# A nanobody interface on phosphomethylpyrimidine kinase

Target, phosphomethylpyrimidine kinase: MRKKVLTIAGSDSSGGAGIQADLKTMISNGVYGMSCITVITAQNTTGVTKVLEVSPEILDEQLKCVFEDIFPDAVKIGMVSNSELIEVIVKNLKNILQRIL

Starting nanobody, numbered sequentially along the chain: QVQLQESGGGLVQAGGSLRLSCAASERTSSLLVVGWFRQAPGREREFLAQIFWVIPDAYYAESVKDRTTISRDNAKNTVYLEMNNLNADDTGIYFCAAWTMGVIADLGEFPYWGQGTQVTVSS

Co-folded model of the target and the binder:
Amino acid sequence: MRKKVLTIAGSDSSGGAGIQADLKTMISNGVYGMSCITVITAQNTTGVTKVLEVSPEILDEQLKCVFEDIFPDAVKIGMVSNSELIEVIVKNLKNILQRIL
Amino acid sequence: QVQLQESGGGLVQAGGSLRLSCAASERTSSLLVVGWFRQAPGREREFLAQIFWVIPDAYYAESVKDRTTISRDNAKNTVYLEMNNLNADDTGIYFCAAWTMGVIADLGEFPYWGQGTQVTVSS
Repeated sequence: MRKKVLTIAGSDSSGGAGIQADLKTMISNGVYGMSCITVITAQNTTGVTKVLEVSPEILDEQLKCVFEDIFPDAVKIGMVSNSELIEVIVKNLKNILQRIL
Repeated sequence: QVQLQESGGGLVQAGGSLRLSCAASERTSSLLVVGWFRQAPGREREFLAQIFWVIPDAYYAESVKDRTTISRDNAKNTVYLEMNNLNADDTGIYFCAAWTMGVIADLGEFPYWGQGTQVTVSS
């Protein structure tokens, strides 16, 4: 199987940033890319008009679904300022780190 | 890219204590995890402890957990390692390492490492 990489980031409807840019880069480099969405933006090349942060519960479930099935070799965490979402990410990562260490 | 600088190494008497600092210099980095490792001459690098930046959790290697404390000072962007009751087996180079937002990190590895600080335990 190819190297598997998870990006945990926002969704950018313009495709220029967030999980969209990350997945494009992963495809270009022959990597099996996966994503967990932290925020949905209504965004084009000139700006962002609306933002919907995901709930901690749905982020947690996305992470569990990924880690239970196609365990990533590497992870990228995009910039996240919401402390509740950061806590969900870190708690899921510490469970993984305990299994690896 | 974050840069890590360890300090506080040197000569310590057996039975004594050490307190090491790891200063992170990066205005744009968001630290996620900081860990401490050590390497004795002729041996592989050994995990000691790690601390998470957002949650209060810390993890310790079983071999040192009874005498080791990792802590952080968020205002100074600095992590500390304290270890008591030192013995000759504690001699080695001590490294801090970090994982930050915005970078791809292989699971089980830290993407950023300091230069290390020497600790020598004398009898």

All structures and effects on binding described here come from computation, not measurement.

## The target strand and its neighbouring helix

The Val103Phe/Ile104Met variant is predicted to bind the target less avidly than the starting nanobody. Both swaps lie in CDR3. Phe103, like the valine, only grazes target Val75, Lys76 and Ile77, while Met104 keeps the contact with target Lys76 and also reaches Val5 and Ala74. The wider reach does not explain the loss, though a large ring with little to rest on may be a liability. The starting nanobody remains the parent sequence, on which the next candidate is built.

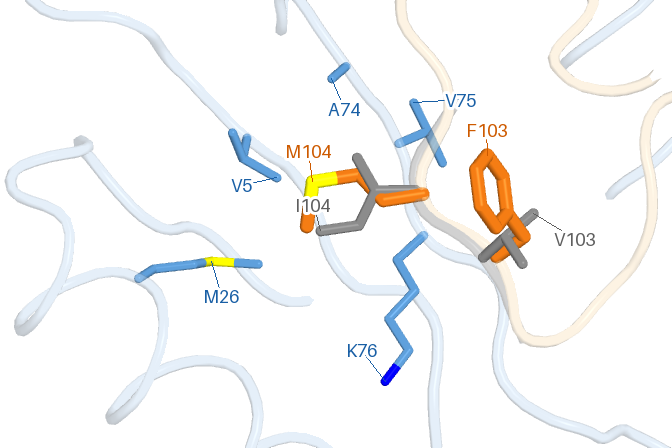
Val103Phe/Ile104Met, with old side chains in gray, new ones in orange, and target Val5, Met26, Ala74, Val75 and Lys76 in blue. In every panel, a dashed line is a polar contact in that particular model; the text goes by what most predictions agree on, which may be fewer bonds.

Next is Thr28Arg/Met101Arg, whose predicted binding is weaker than that of the parent sequence. Position 28 in CDR1 has no lasting contact in either form. In CDR3, Met101 lies against target Met79 and Ile86, whereas Arg101 meets Ile77 and hydrogen-bonds to the Val80 backbone. A charge may suit this nonpolar patch poorly, though the two swaps are not separated. Neither is kept.

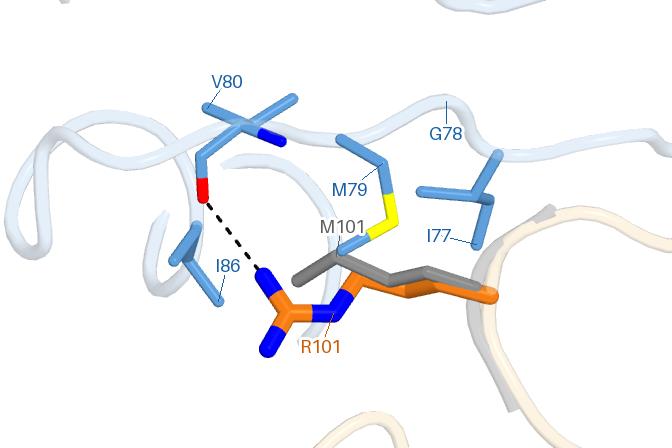
Met101Arg beside target Ile77, Met79, Val80 and Ile86.

As far as predicted binding goes, Thr28Leu/Phe52Tyr is neutral. Leu28 stays clear of the target. In CDR2, Phe52 rests on Val90, Lys94 and Leu97 of the target helix, and tyrosine retains Val90 and Lys94 but lets go of Leu97. The aromatic ring they share probably preserves most of the fit. The parent sequence is unchanged.

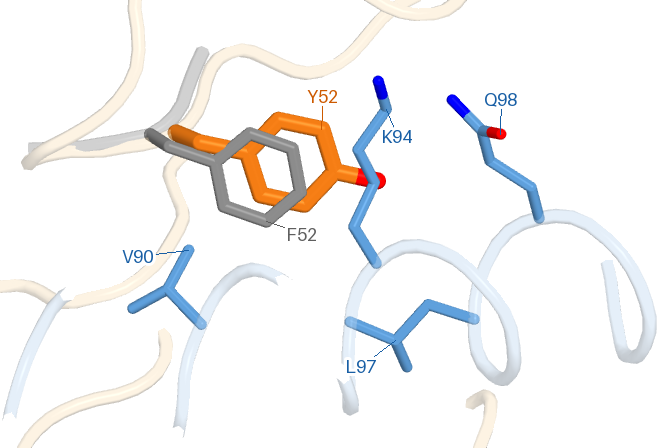
Phe52Tyr with target Val90, Lys94, Leu97 and Gln98.

With Leu32Ile/Asp106Arg, the parent sequence is expected to be outperformed as a binder. Ile32 in CDR1 touches target Ile77 as leucine did, and binder Trp99 now meets Ile77 too. In CDR3, Asp106 gives up its salt bridge with target Lys3, and the arginine merely brushes Asp73 and Ala74. That bridge appears dispensable. Closer packing around target Ile77 could explain the gain, but neither swap can take sole credit. Both enter the parent sequence.

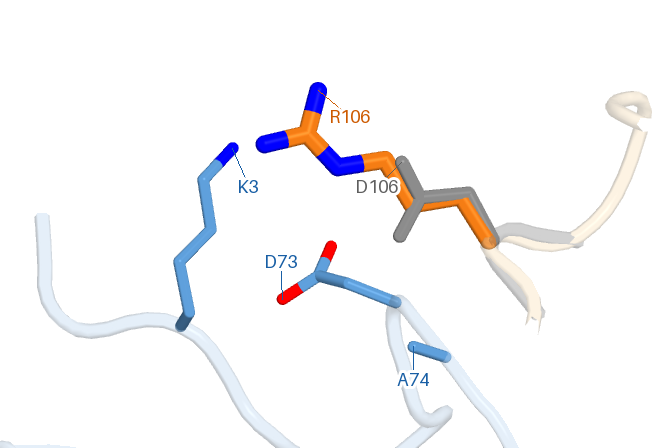
Asp106Arg near target Lys3, Asp73 and Ala74.

The Trp99Tyr/Val103Thr candidate loses predicted affinity. Trp99 in CDR3 spans target Val75 and Ile77 on the strand and Leu93 on the helix. Tyrosine keeps Ile77 and hydrogen-bonds to the Val75 backbone, but no longer reaches Leu93. Binder Thr103 is as loosely engaged as the valine. The broad indole may be worth more here than an added hydrogen bond, and the pair is dropped.

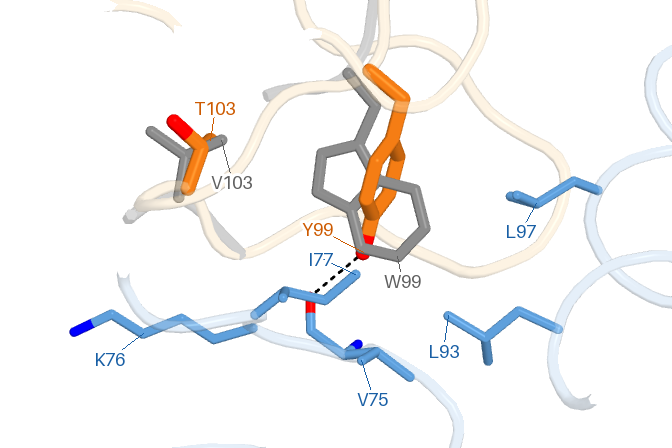
Trp99Tyr/Val103Thr with target Val75, Lys76, Ile77 and Leu93.

Modelled binding with Asp57Trp/Met101Tyr holds. In CDR2, Trp57 trades the aspartate's salt bridge to target Lys94 for packing across Val90, Lys91 and Lys94. Tyr101 keeps target Ile77 and Met79, adds Gly78 and loses Ile86. Nearby, binder Phe52 gains target Leu93 while binder Ile55 slips off Val90. These gains and losses may cancel, and the parent sequence stays.

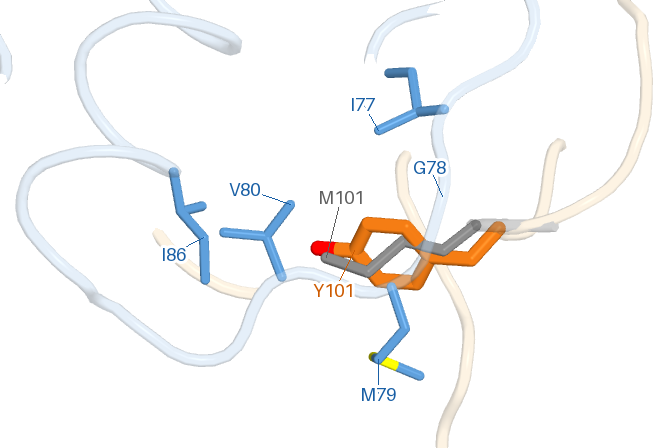
Met101Tyr beside target Ile77, Gly78, Met79 and Ile86.

The Val103Phe/Leu107Pro variant is predicted to bind far less avidly than the parent sequence. Leu107 in CDR3 nestles among target Phe71, Pro72, Val75 and Ile100 and makes a backbone hydrogen bond with Asp73. Proline, which has a short reach and no amide hydrogen, retains only Ile100. Phe103 again just skims the target strand. The lost contacts point to position 107 as the likelier cause, and neither swap is carried forward.

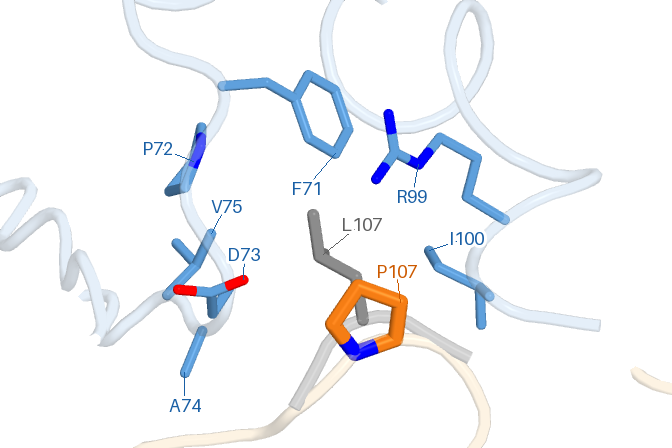
Leu107Pro among target Phe71, Pro72, Asp73, Val75 and Ile100.

For Gln50Asn/Val103Leu, computed binding is weaker than that of the parent sequence. Gln50 in CDR2 lightly touches target Leu97 and Leu101, and the shorter asparagine brushes only Leu101. Leu103 gains no firmer hold on the strand than valine had. Binder Leu107 also loses target Ile100, which may matter, but the swapped residues' own contacts explain little. The pair is set aside.

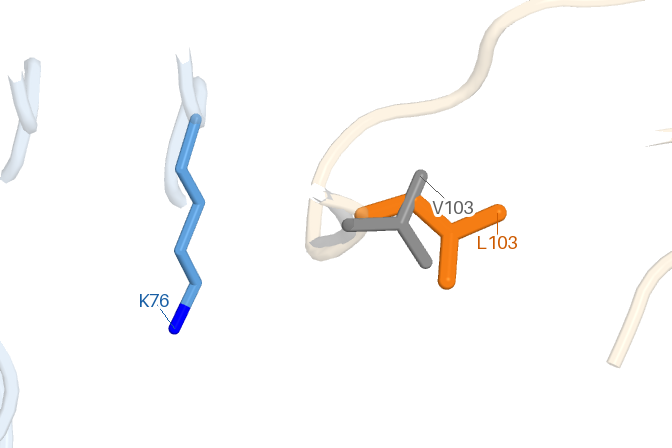
Val103Leu next to target Lys76.

## CDR2 along the target helix

In terms of predicted binding, Val33Ile/Val54Ala is beneficial. Ile33 in CDR1 just reaches target Leu97, where valine made no lasting contact. In CDR2, Val54 sat against target Ile86, and the smaller alanine only skims Ile86, Glu87 and Val90. Binder Ser30 picks up target Met79, and binder Leu107 exchanges target Pro72 for Leu97. The loops may settle differently, although the contacts give no clear reason for the gain. Both swaps join the parent sequence.

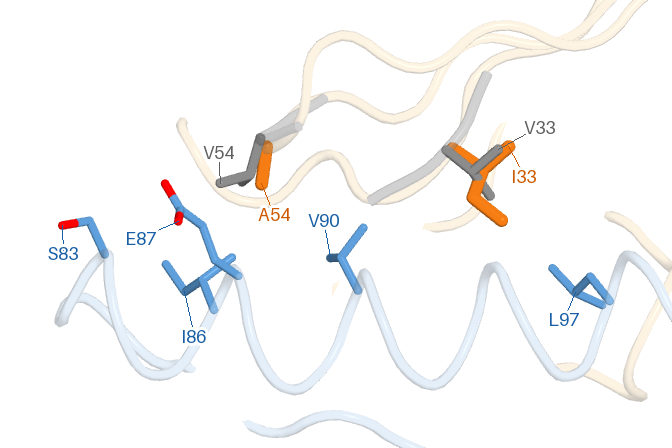
Val33Ile/Val54Ala with target Ile86, Glu87, Val90 and Leu97.

If Pro56Gly/Tyr59Arg goes ahead, the resulting nanobody is expected to outperform the parent sequence. Position 56 in CDR2 stays off the target as either residue. Tyr59 lay against target Lys94 and Gln98, hydrogen-bonding to the latter, while Arg59 rests on Leu101 instead. Binder Met101 adds target Gly78, and the contacts just gained by binder Ser30 and Leu107 lapse. Glycine may let the loop relax, but its share cannot be told from the arginine's. Both are kept.

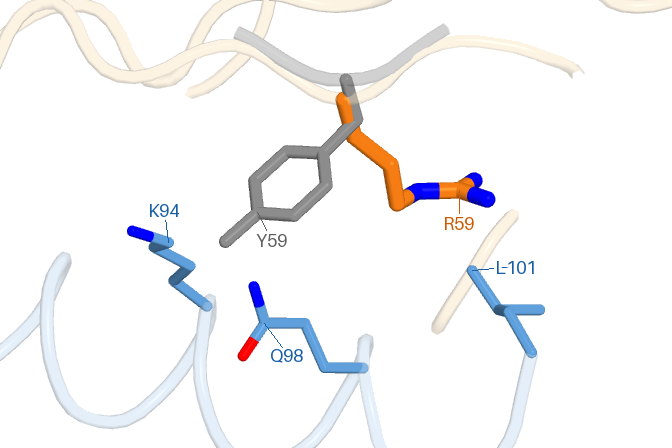
Tyr59Arg alongside target Lys94, Gln98 and Leu101.

## The Phe71 pocket, strand edge and helix face of the target

The Asp57Thr/Leu107Val candidate suffers a large loss of predicted affinity. Thr57 still touches target Lys94 but cannot form the salt bridge. Val107 contacts target Asp73 and Ile100 but falls short of Phe71 and Val75. It makes the backbone hydrogen bond with Asp73, which the current parent sequence lacks, yet this apparently cannot offset the lost charge pair and nonpolar packing. Neither swap is retained.

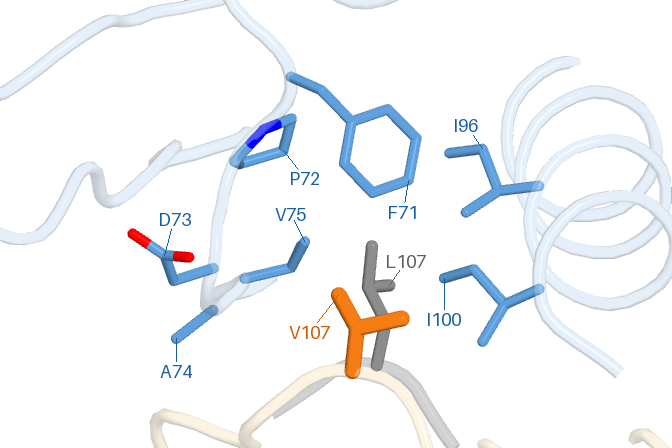
Leu107Val among target Phe71, Asp73, Val75 and Ile100.

Computed binding with Phe52Ile/Arg106Trp worsens sharply. Ile52 keeps target Val90 but loses Lys94 and Leu97, and binder Asp57 no longer packs against Lys94. Trp106 removes a positive charge that sat close to target Lys3 and spreads over Lys3, Val5, Asp73 and Ala74, while binder Leu107 shifts off target Val75. Either the missing ring at 52 or the disturbance at 107 could outweigh the tryptophan's new contacts. The parent sequence stands.

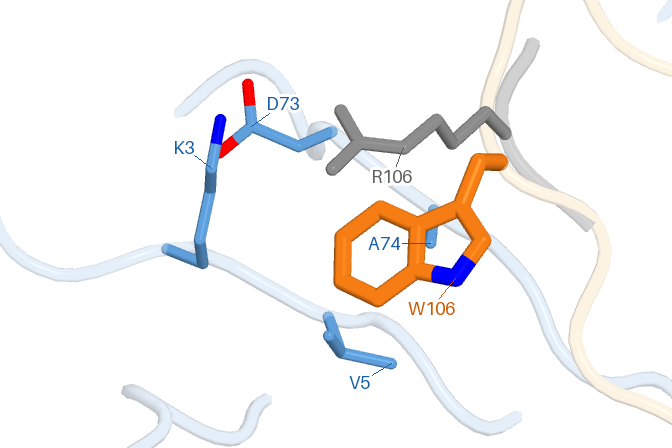
Arg106Trp with target Lys3, Val5, Asp73 and Ala74.

The Met101Gln/Val103Ala variant is predicted to bind about as well as the parent sequence. Met101 covers target Ile77 through Val80 as well as Ile86. Glutamine packs only against Met79 but hydrogen-bonds to the Val80 backbone, perhaps compensating without the charge that arginine brought. Ala103 remains at the fringe of the target strand, so trimming it seems to cost little. The swaps are not adopted.

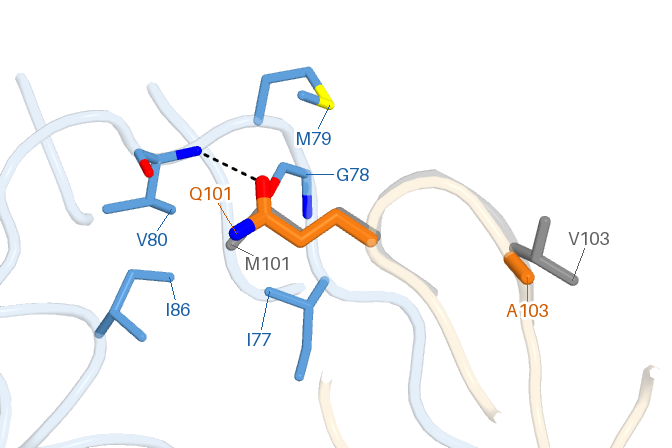
Met101Gln/Val103Ala near target Ile77, Met79, Val80 and Ile86.

In the case of Ile104Tyr/Leu107Met, modelled binding is on par with that of the parent sequence. Tyr104 keeps target Lys76 and extends to Val5 and Met26. Met107 holds on to target Phe71 and exchanges Val75 and Ile100 for Phe67, Ile96 and Leu97. A long, flexible nonpolar chain can plausibly fill this pocket in another way. The added contacts bring no net gain, and the parent sequence is retained.

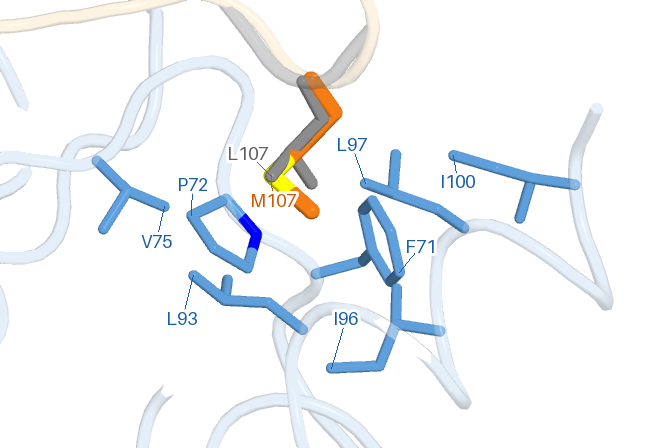
Leu107Met among target Phe71, Val75, Ile96, Leu97 and Ile100.

As far as predicted binding goes, Ile55Pro/Leu107Pro is severely detrimental. Ile55 in CDR2 lies across target Glu87, Val90 and Lys91, whereas proline hardly reaches Val90. Pro107 meets target Ile96 and Ile100 but leaves Phe71 and Val75. Packing is thus lost in both loops, and the prolines may also strain their backbones. The candidate is discarded.

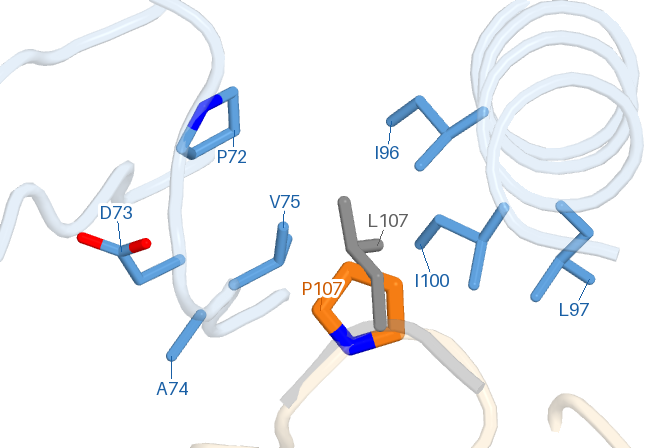
Leu107Pro with target Val75, Ile96, Leu97 and Ile100.

With Ser30Asn/Arg106Pro, the parent sequence is expected to be matched as a binder. Asn30 in CDR1 grazes target Met79 just as serine does. Pro106 removes the like charge near target Lys3 and makes only glancing contact with Asp73 and Ala74. This suggests that the arginine side chain contributes little, and that proline can be accommodated at 106. The parent sequence stays as it is.

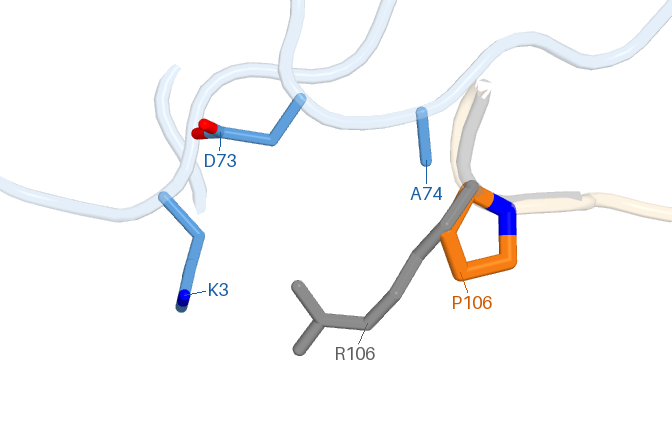
Arg106Pro near target Lys3, Asp73 and Ala74.

The Ile55Trp/Leu107Tyr candidate loses much of its predicted affinity. Despite its size, Trp55 touches only target Glu87, giving up Val90 and Lys91. Tyr107 lies against target Ile96 and Ile100, away from Phe71 and Val75, and binder Ala54 loses the contact it has with target Val90 in the current parent sequence. The rigid rings probably fit poorly where the branched aliphatic chains sat. Neither is kept.

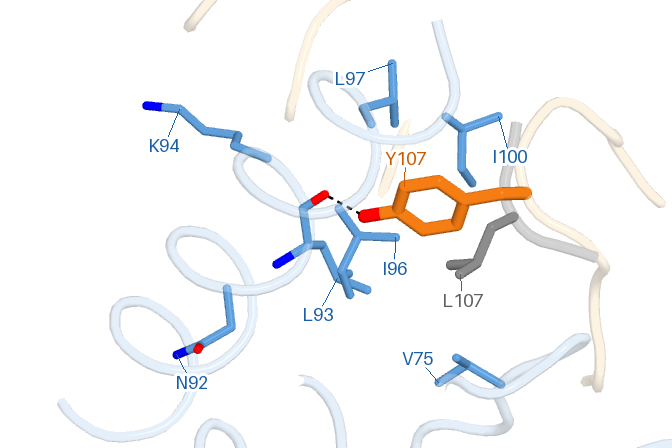
Leu107Tyr beside target Val75, Leu93, Ile96, Leu97 and Ile100.

Predicted binding with Phe52Pro/Ala105Ile worsens greatly. Pro52 retains target Val90 but loses Lys94 and Leu97, and binder Ala54, Ile55 and Asp57 each shed packing against the helix. In CDR3, Ile105 preserves the backbone hydrogen bond with target Val75. The pattern resembles that of the Phe52Ile candidate and suggests that the ring helps seat CDR2, although a cost from Ile105 cannot be excluded. The pair is not carried forward.

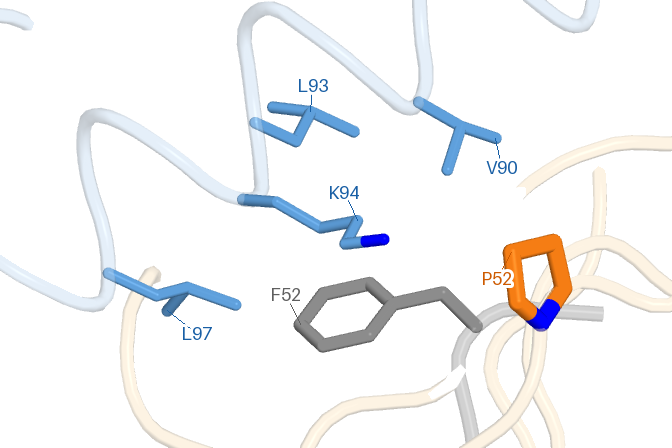
Phe52Pro with target Val90, Leu93, Lys94 and Leu97.

## The whole interface

The best design carries Leu32Ile/Val33Ile/Val54Ala/Pro56Gly/Tyr59Arg/Asp106Arg. It is predicted to bind far better than the starting nanobody, and its interface is modelled with confidence.

Final sequence: QVQLQESGGGLVQAGGSLRLSCAASERTSSLIIVGWFRQAPGREREFLAQIFWAIGDARYAESVKDRTTISRDNAKNTVYLEMNNLNADDTGIYFCAAWTMGVIARLGEFPYWGQGTQVTVSS

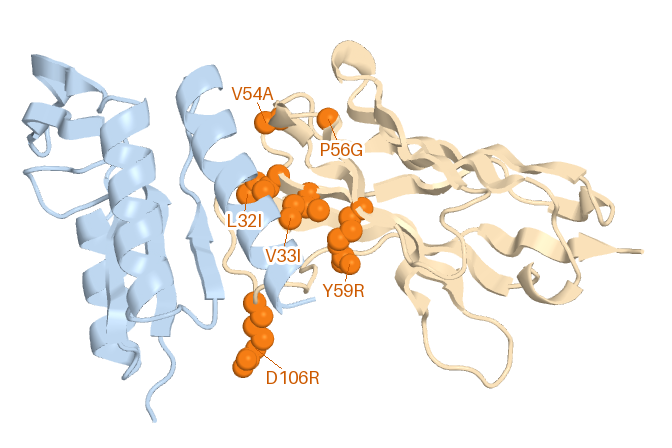
The final complex, with the target in pale blue, the binder in pale orange and side chains that differ from the start as orange spheres.

The predictions favor a binder that pairs with the target strand while covering the nonpolar surface beside it. Binder Gly102 and Ala105 supply backbone hydrogen bonds to target Ile77 and Val75, Ile32 rests on target Ile77, and a broad tryptophan at 99 links strand to helix. Position 107 does best with leucine or methionine, both of which reach target Phe71. Position 101 accepts uncharged methionine, tyrosine or glutamine.

Along the target helix, the predictions favor an aromatic ring at binder position 52 and isoleucine at 55. Position 57 can be an aspartate paired with target Lys94 or a tryptophan that packs more widely. Small residues at 54 and 56 are favored in the company of Ile33 and Arg59, and position 106 does not need a salt bridge to target Lys3.

Because the swaps come in pairs, preferences at single positions remain inferences. On that basis, the predictions argue most strongly against proline, valine or tyrosine at 107, isoleucine or proline at 52, and proline or tryptophan at 55. They also discourage tyrosine at 99, arginine at 101 and extra bulk at 103, where larger side chains find no firmer contact with the target.